# Side-chain swaps in a nanobody against 4-aminobutyrate aminotransferase

The target was 4-aminobutyrate aminotransferase from *Legionella cherrii*, possibly a single domain of it.

Target sequence: MKHVSTLSKVLHTKLSGFKEKYEIVGDFRGLGVMQAIELVEDKTTKEPNKAAADRLTRFCLEHGLVVLSCGGYGNVIRLLMPLSTDVNDLEIGLSIIEKGLKTL

Starting nanobody, numbered sequentially along the chain: QVQLQESGGGLVQAGGSLRLSCAASGTILSNDILGWYRQAPGKEREFVAAILPGGNLLYADSVKGRFTISRDNAKNTVYLQMNSLKPEDTAVYYCAVIRPLGSGTRVTYYWGQGTQVTVSS

Predicted starting complex, target first:
Amino acid sequence: MKHVSTLSKVLHTKLSGFKEKYEIVGDFRGLGVMQAIELVEDKTTKEPNKAAADRLTRFCLEHGLVVLSCGGYGNVIRLLMPLSTDVNDLEIGLSIIEKGLKTL
Amino acid sequence: QVQLQESGGGLVQAGGSLRLSCAASGTILSNDILGWYRQAPGKEREFVAAILPGGNLLYADSVKGRFTISRDNAKNTVYLQMNSLKPEDTAVYYCAVIRPLGSGTRVTYYWGQGTQVTVSS
């Protein structure tokens, strides 16, 4: 599936970039297009940051992006990205997430 | 389609409480977000509270600790319990169902008609 492979590459590239660029992003996880980011107080200790996850989820919602909050500590954000997602919609969603990360 | 009807607004003294109700007609889907927004005169409509899919709750900083959002699935109703009300809480309160389409980057909003809440000093 070339389309699914394209989505996976865009997701991996962008989310790994977020992990490198933003201190509050402790990890990213996923298989194919089912992707999540983990928000932390500190990258070394990986202390969960639920407050950041709640703020980011609210920011995304206010900007027209629905994401799910999950994880045992409520600090994981999971993307709603079905296999048929248009690459342009995915890039819009990732842009909204990055704008939200800049406000944290 | 979803239609929403708010009730429970009114005039209340500062420090008082009100409970808003939002009756939904139609089907609420598992990925829908249930929320409350408000709009004061001359201001933009602003987020108040939401129930995410899976049950997690979000609140605006200005209402956290004072307002509680909840739902009754059997009655297809969403509630907003508002305690320790302040004059700044005066607004028209709107119930919302936010339905993600596809990737979640497009949504459909279903809005109620709004209910006026007025908090006097």

All structures were computed, and each swap's effect was inferred from a model's score for the interface rather than measured.

## R106Y

The first candidate, R106Y, made the modelled interaction much weaker. In the starting design, CDR3 residue R106 only grazed the target's G64 and D89, and with tyrosine the model could not place the nanobody reliably. Losing a positive charge near an aspartate may have mattered more than such light contact suggested.

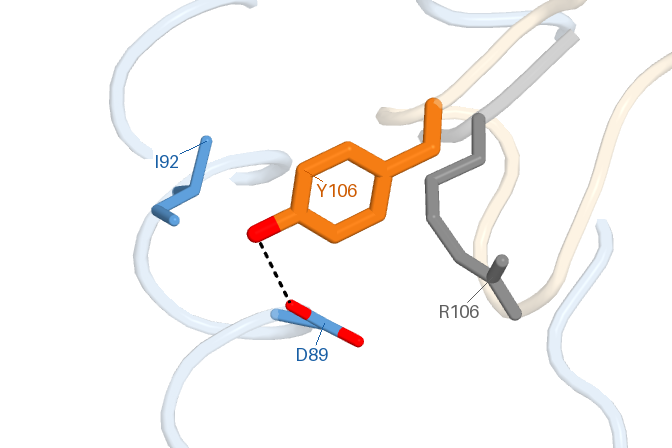
R106Y is shown near the target's D89 and I92, with the old side chain in gray, the new one in orange and target residues in blue. In every panel, a dashed line is a polar contact in that particular model; the text counts only contacts that most of the models share.

## I98L

I98L was expected to reduce affinity. The CDR3 isoleucine had rested against the target's L61, whereas the leucine candidate gave no dependable complex. The two side chains are equally large and nonpolar, so the position of the branch probably mattered, either for the contact or for the loop's shape.

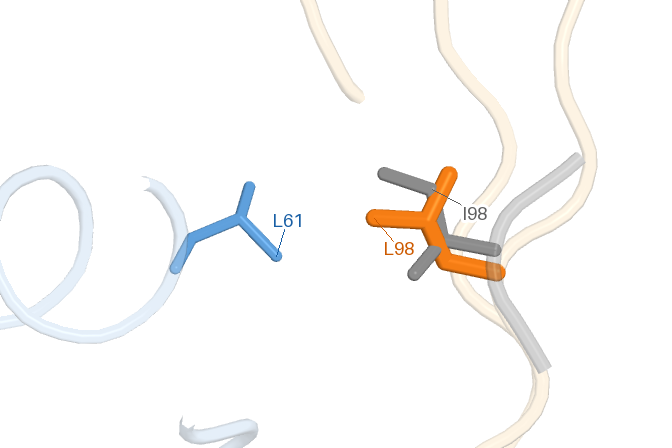
I98L is shown beside the target's L61.

## Y109V

By the score, Y109V was far inferior to the starting design. Y109 in CDR3 had merely brushed the target's L61, yet valine left the binding geometry uncertain. That contact does not explain so large a loss, though the ring may have supported the loop.

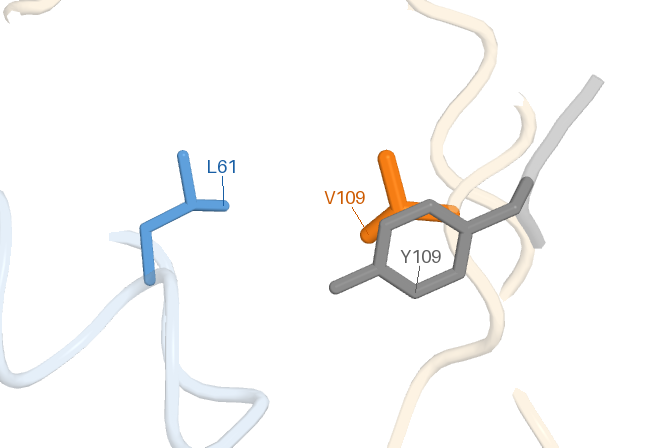
Y109V is shown with the target's L61.

## L52N + T105S

With L52N + T105S, the modelled interaction weakened sharply. CDR2 residue L52 had leaned on the target's T57, and CDR3 residue T105 on its L65. No trustworthy arrangement emerged for the candidate. Both swaps removed nonpolar surface, a plausible cause, but their shares could not be separated.

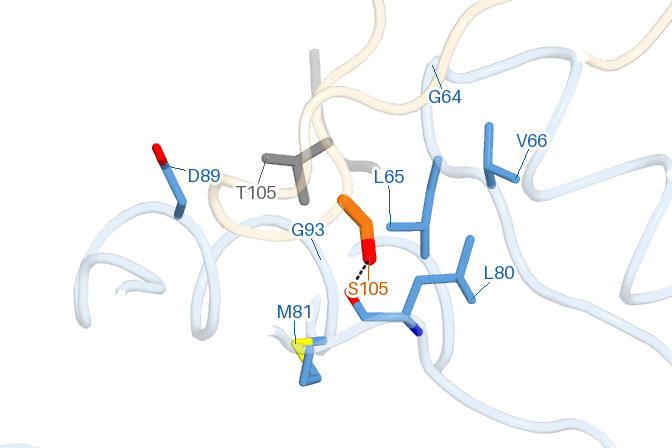
T105S is shown among the target's G64, L65, V66, L80, M81, D89 and G93.

## G104R

Predicted affinity fell with G104R. The CDR3 glycine had been hydrogen-bonded, backbone to backbone, to the target's V66, and the arginine candidate could not be docked with confidence. Glycine allows close approach and unusual backbone angles, either of which this pairing may have needed.

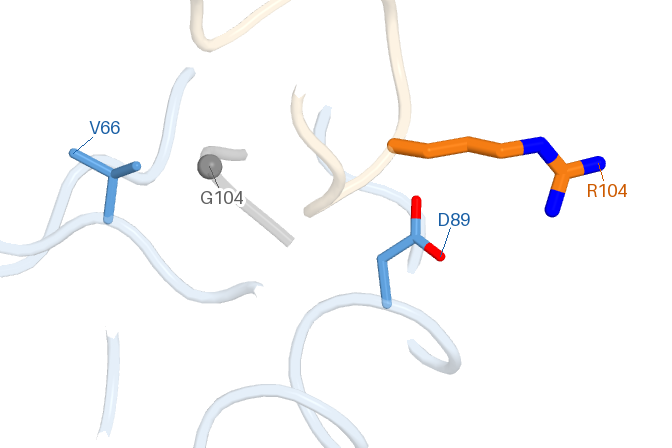
G104R, laid onto the earlier design's pose, is shown with the target's V66 and D89.

## L58V

L58V was expected to reduce affinity greatly. From CDR2, L58 had lain along D54, T57 and R58 of a target helix, and with valine the model found no convincing placement. Even polar and charged residues offer nonpolar carbons to a neighbor, and valine was perhaps too short or wrongly branched to cover them.

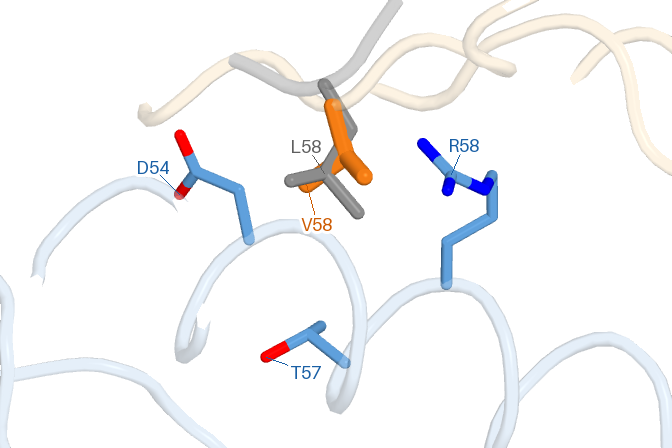
L58V is shown against the target's D54, T57 and R58.

## V107L

V107L strengthened the modelled interaction and became the current lead. Valine at this CDR3 position had scarcely reached the target's G64 and V66, while leucine settled against both. The longer side chain apparently closed a gap over this loop, where glycine leaves room for a neighbor.

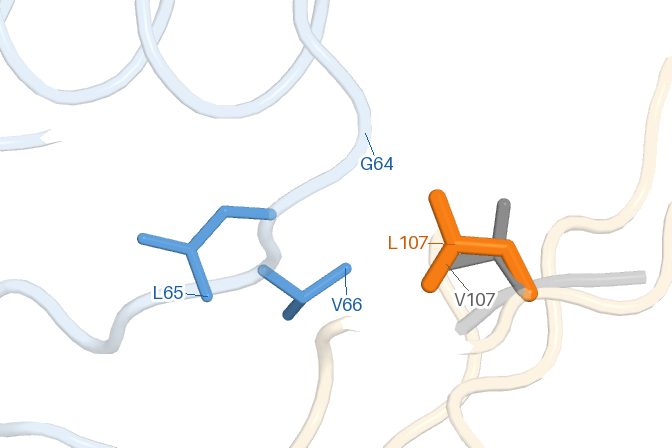
V107L is shown beside the target's G64, L65 and V66.

## T105I

The candidate with T105I was superior by the score and took over as the current lead, retaining L107. In the preceding lead, the binder's T105 had made only glancing contact with the target's G64, L65, D89 and G93. Isoleucine fitted against L65, D89 and I92, keeping threonine's branched shape while replacing its hydroxyl with hydrocarbon, which likely suited this partly nonpolar site.

Contacts also appeared elsewhere. The binder's G104 gained a backbone hydrogen bond to the backbone of the target's L80, and framework residue F47 met the target's L61 and E62.

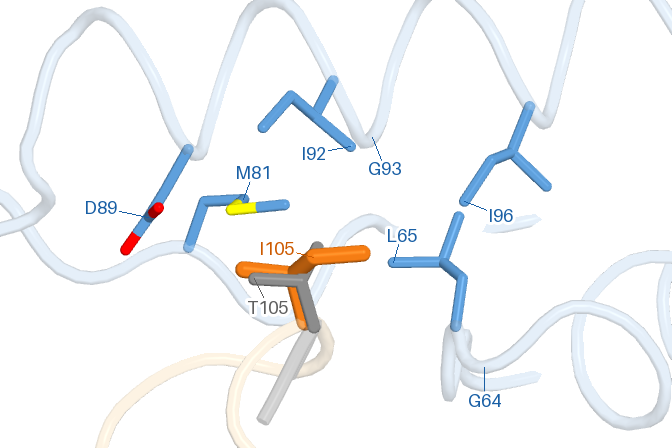
T105I is shown among the target's G64, L65, M81, D89, I92, G93 and I96.

## Y59D + I105Y

Y59D + I105Y gave a weaker modelled interaction than the current lead. CDR2 position 59 kept its hydrogen bond to the target's R58, which used the binder's backbone. Tyrosine at 105 still met the target's D89 and I92 and reached I96, but gave up L65. The binder's D61 also lost its salt bridge to the target's R55. Either a poorly fitting ring or the new negative charge near D61 could have been responsible.

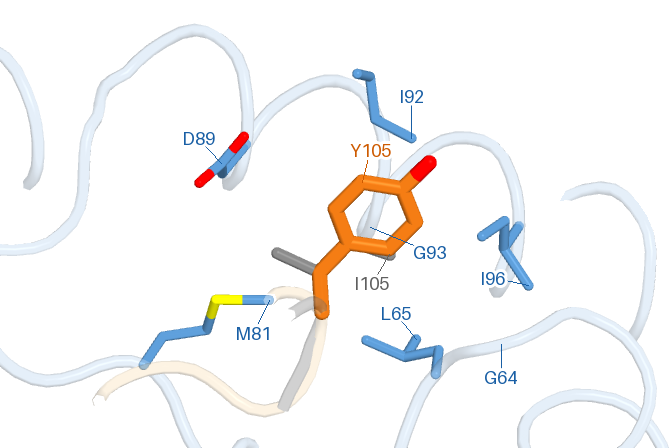
I105Y is shown among the target's G64, L65, M81, D89, I92, G93 and I96.

## L107P

A large drop in predicted affinity followed L107P. Proline preserved leucine's contacts with the target's G64 and V66, but the binder's G104 lost its backbone bond to the target's L80. Proline restricts the main chain and lacks an amide hydrogen, so it may have distorted CDR3 even while touching the same residues.

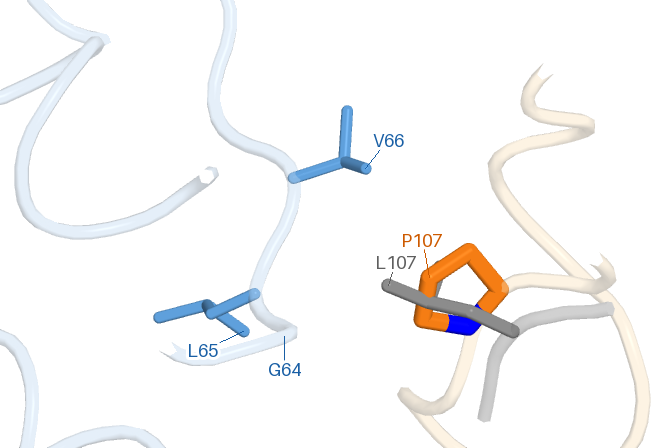
L107P is shown beside the target's G64, L65 and V66.

## A50H + L58I

The A50H + L58I candidate scored as far inferior to the current lead. In CDR2, histidine pressed against the target's L61, which alanine had hardly reached, and I58 retained leucine's partners D54, T57 and R58. The binder's N31 and I33 gained contact with the target's L80 and L61, respectively.

However, the binder's F47 lost the target's L61 and E62, and Y59 lost its backbone bond to the target's R58. Histidine may have crowded the site, or isoleucine, branched like the earlier valine, may have fitted poorly. Neither swap was tested alone.

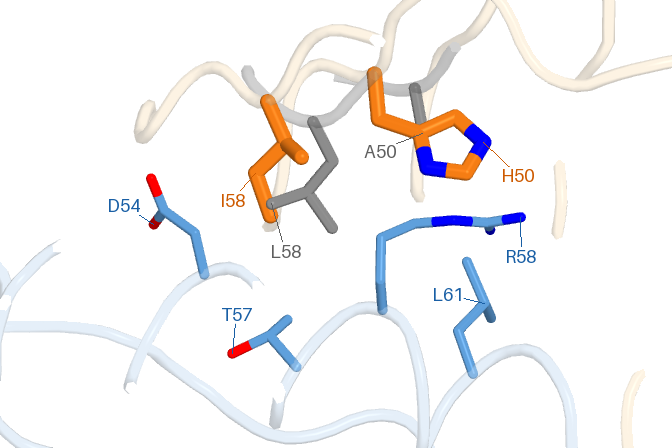
L58I and A50H are shown with the target's D54, T57, R58 and L61.

## Y59W

Y59W left the modelled interaction essentially unchanged, and the current lead was kept. Tryptophan made the same backbone hydrogen bond to the target's R58 as tyrosine had. With the main chain providing the contact, the larger ring apparently had little to add.

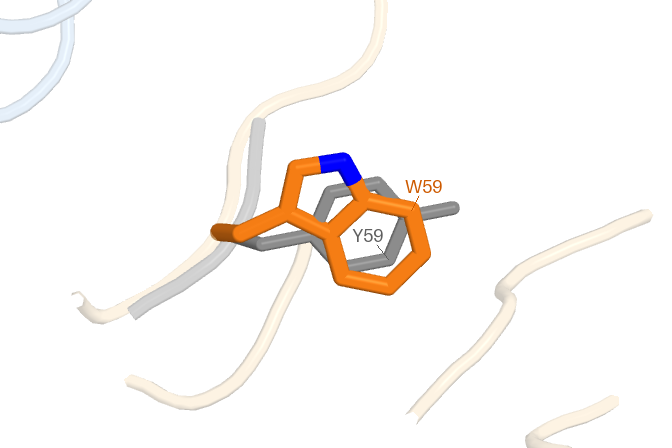
Y59W is shown with no target residue close enough to be drawn.

## R106K

R106K was about level with the current lead by the score and was not carried forward. By this stage the binder's R106 formed a salt bridge with the target's D89, and lysine did likewise. Together with the earlier tyrosine result, this suggested that positive charge mattered more here than arginine's particular shape.

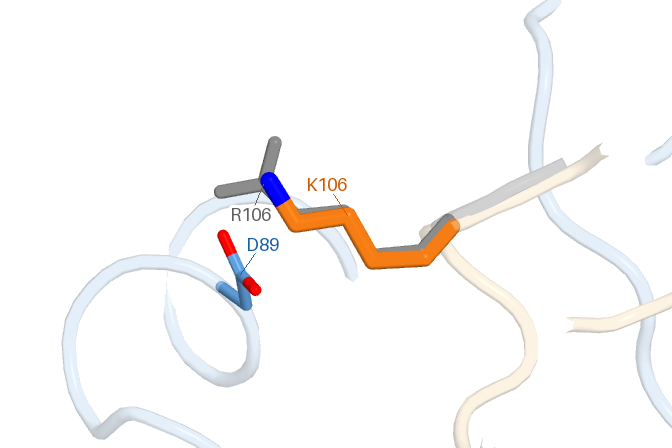
R106K is shown with the target's D89.

## P53I

Expected affinity hardly moved with P53I, so the current lead stood. Both side chains at this CDR2 position rested on the target's L68. The binder's R106 gained close contact with the target's D89, while L52 lost the target's T57 and N56 lost a hydrogen bond to its D54. These changes may have offset one another, or simply mattered little.

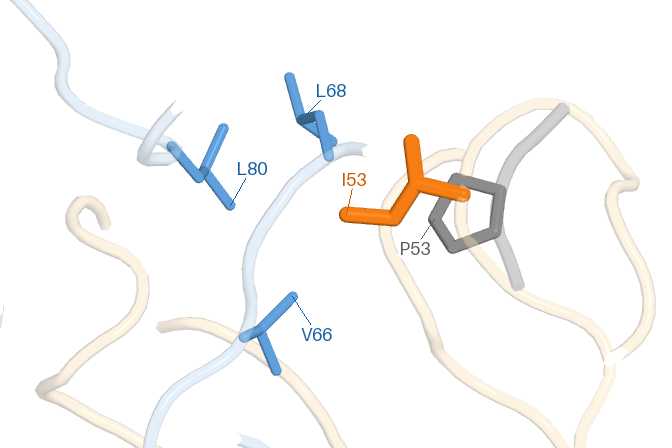
P53I is shown near the target's V66, L68 and L80.

## A50I + I98Y

Combining A50I + I98Y weakened the modelled interaction greatly. In the current lead, the binder's A50 and I98 both lay at the edge of contact with the target's L61, and I98 also grazed V66. The candidate yielded no reliable complex. Enlarging both side chains may have overfilled the space around L61, although either swap alone might have sufficed.

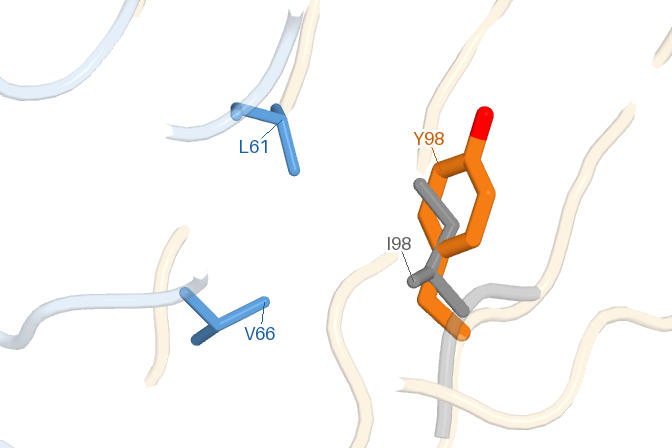
I98Y, laid onto the earlier design's pose, is shown with the target's L61 and V66.

## N31I + L52M

N31I + L52M was expected to enhance affinity and became the current lead. In CDR1, isoleucine sat firmly against the target's L80, which asparagine had only skimmed. In CDR2, methionine exchanged leucine's close contact with the target's T57 for light touches on T57, L61, V66 and V67. The new hydrophobic pairing with L80 was an appealing explanation, but the flexible methionine could also have contributed.

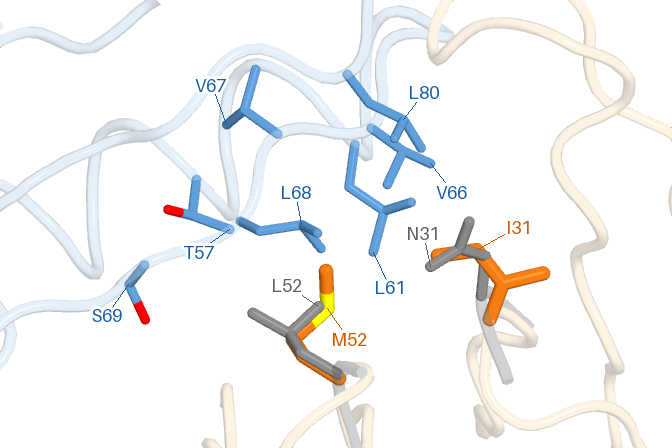
L52M and N31I are shown with the target's T57, L61, V66, V67, L68, S69 and L80.

## What the predictions favor

The best design carried N31I + L52M + T105I + L107 in place of the original N31, L52, T105 and V107. It was far superior to the start by the score, and its interface was predicted with confidence.

Final sequence: QVQLQESGGGLVQAGGSLRLSCAASGTILSIDILGWYRQAPGKEREFVAAIMPGGNLLYADSVKGRFTISRDNAKNTVYLQMNSLKPEDTAVYYCAVIRPLGSGIRLTYYWGQGTQVTVSS

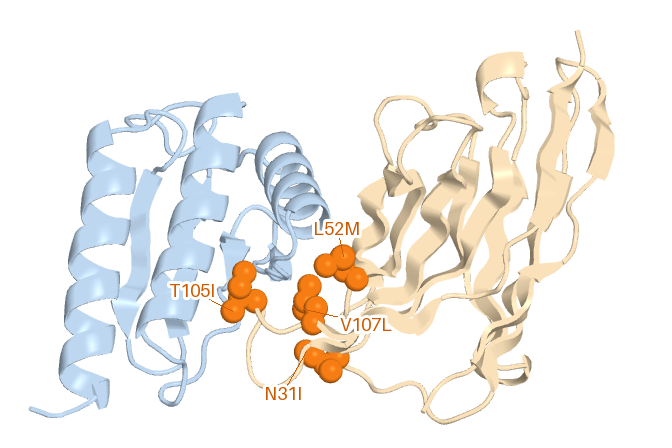
The final complex is shown with the target in pale blue, the binder in pale orange and side chains that differ from the start as orange spheres.

Over the target's loops and adjoining surface, the predictions favor well-fitted aliphatic side chains. The binder's L107 covered G64 and V66, and I105 met L65, M81, D89 and I92. The binder's I31, I33 and P100 together covered V66 and L80. They also favor glycine at 104, whose backbone paired with those same target residues, and arginine or lysine at 106 opposite D89.

Along the target helix carrying D54 to E62, they favor keeping the binder's L58. It was flanked in the final model by F47 against R58, L61 and E62, by D61 forming salt bridges to R55 and R58, and by N56 hydrogen-bonding to K50, D54 and S69. Binder position 53 accepted proline or isoleucine against the target's L68, and position 59 accepted tyrosine or tryptophan.

The predictions argue against proline at 107, arginine at 104, tyrosine at 106, valine at 58 or 109, and even leucine at 98. With less certainty, because the swaps came in pairs, they discourage added bulk around the target's L61 and smaller, more polar residues at binder positions 52 and 105.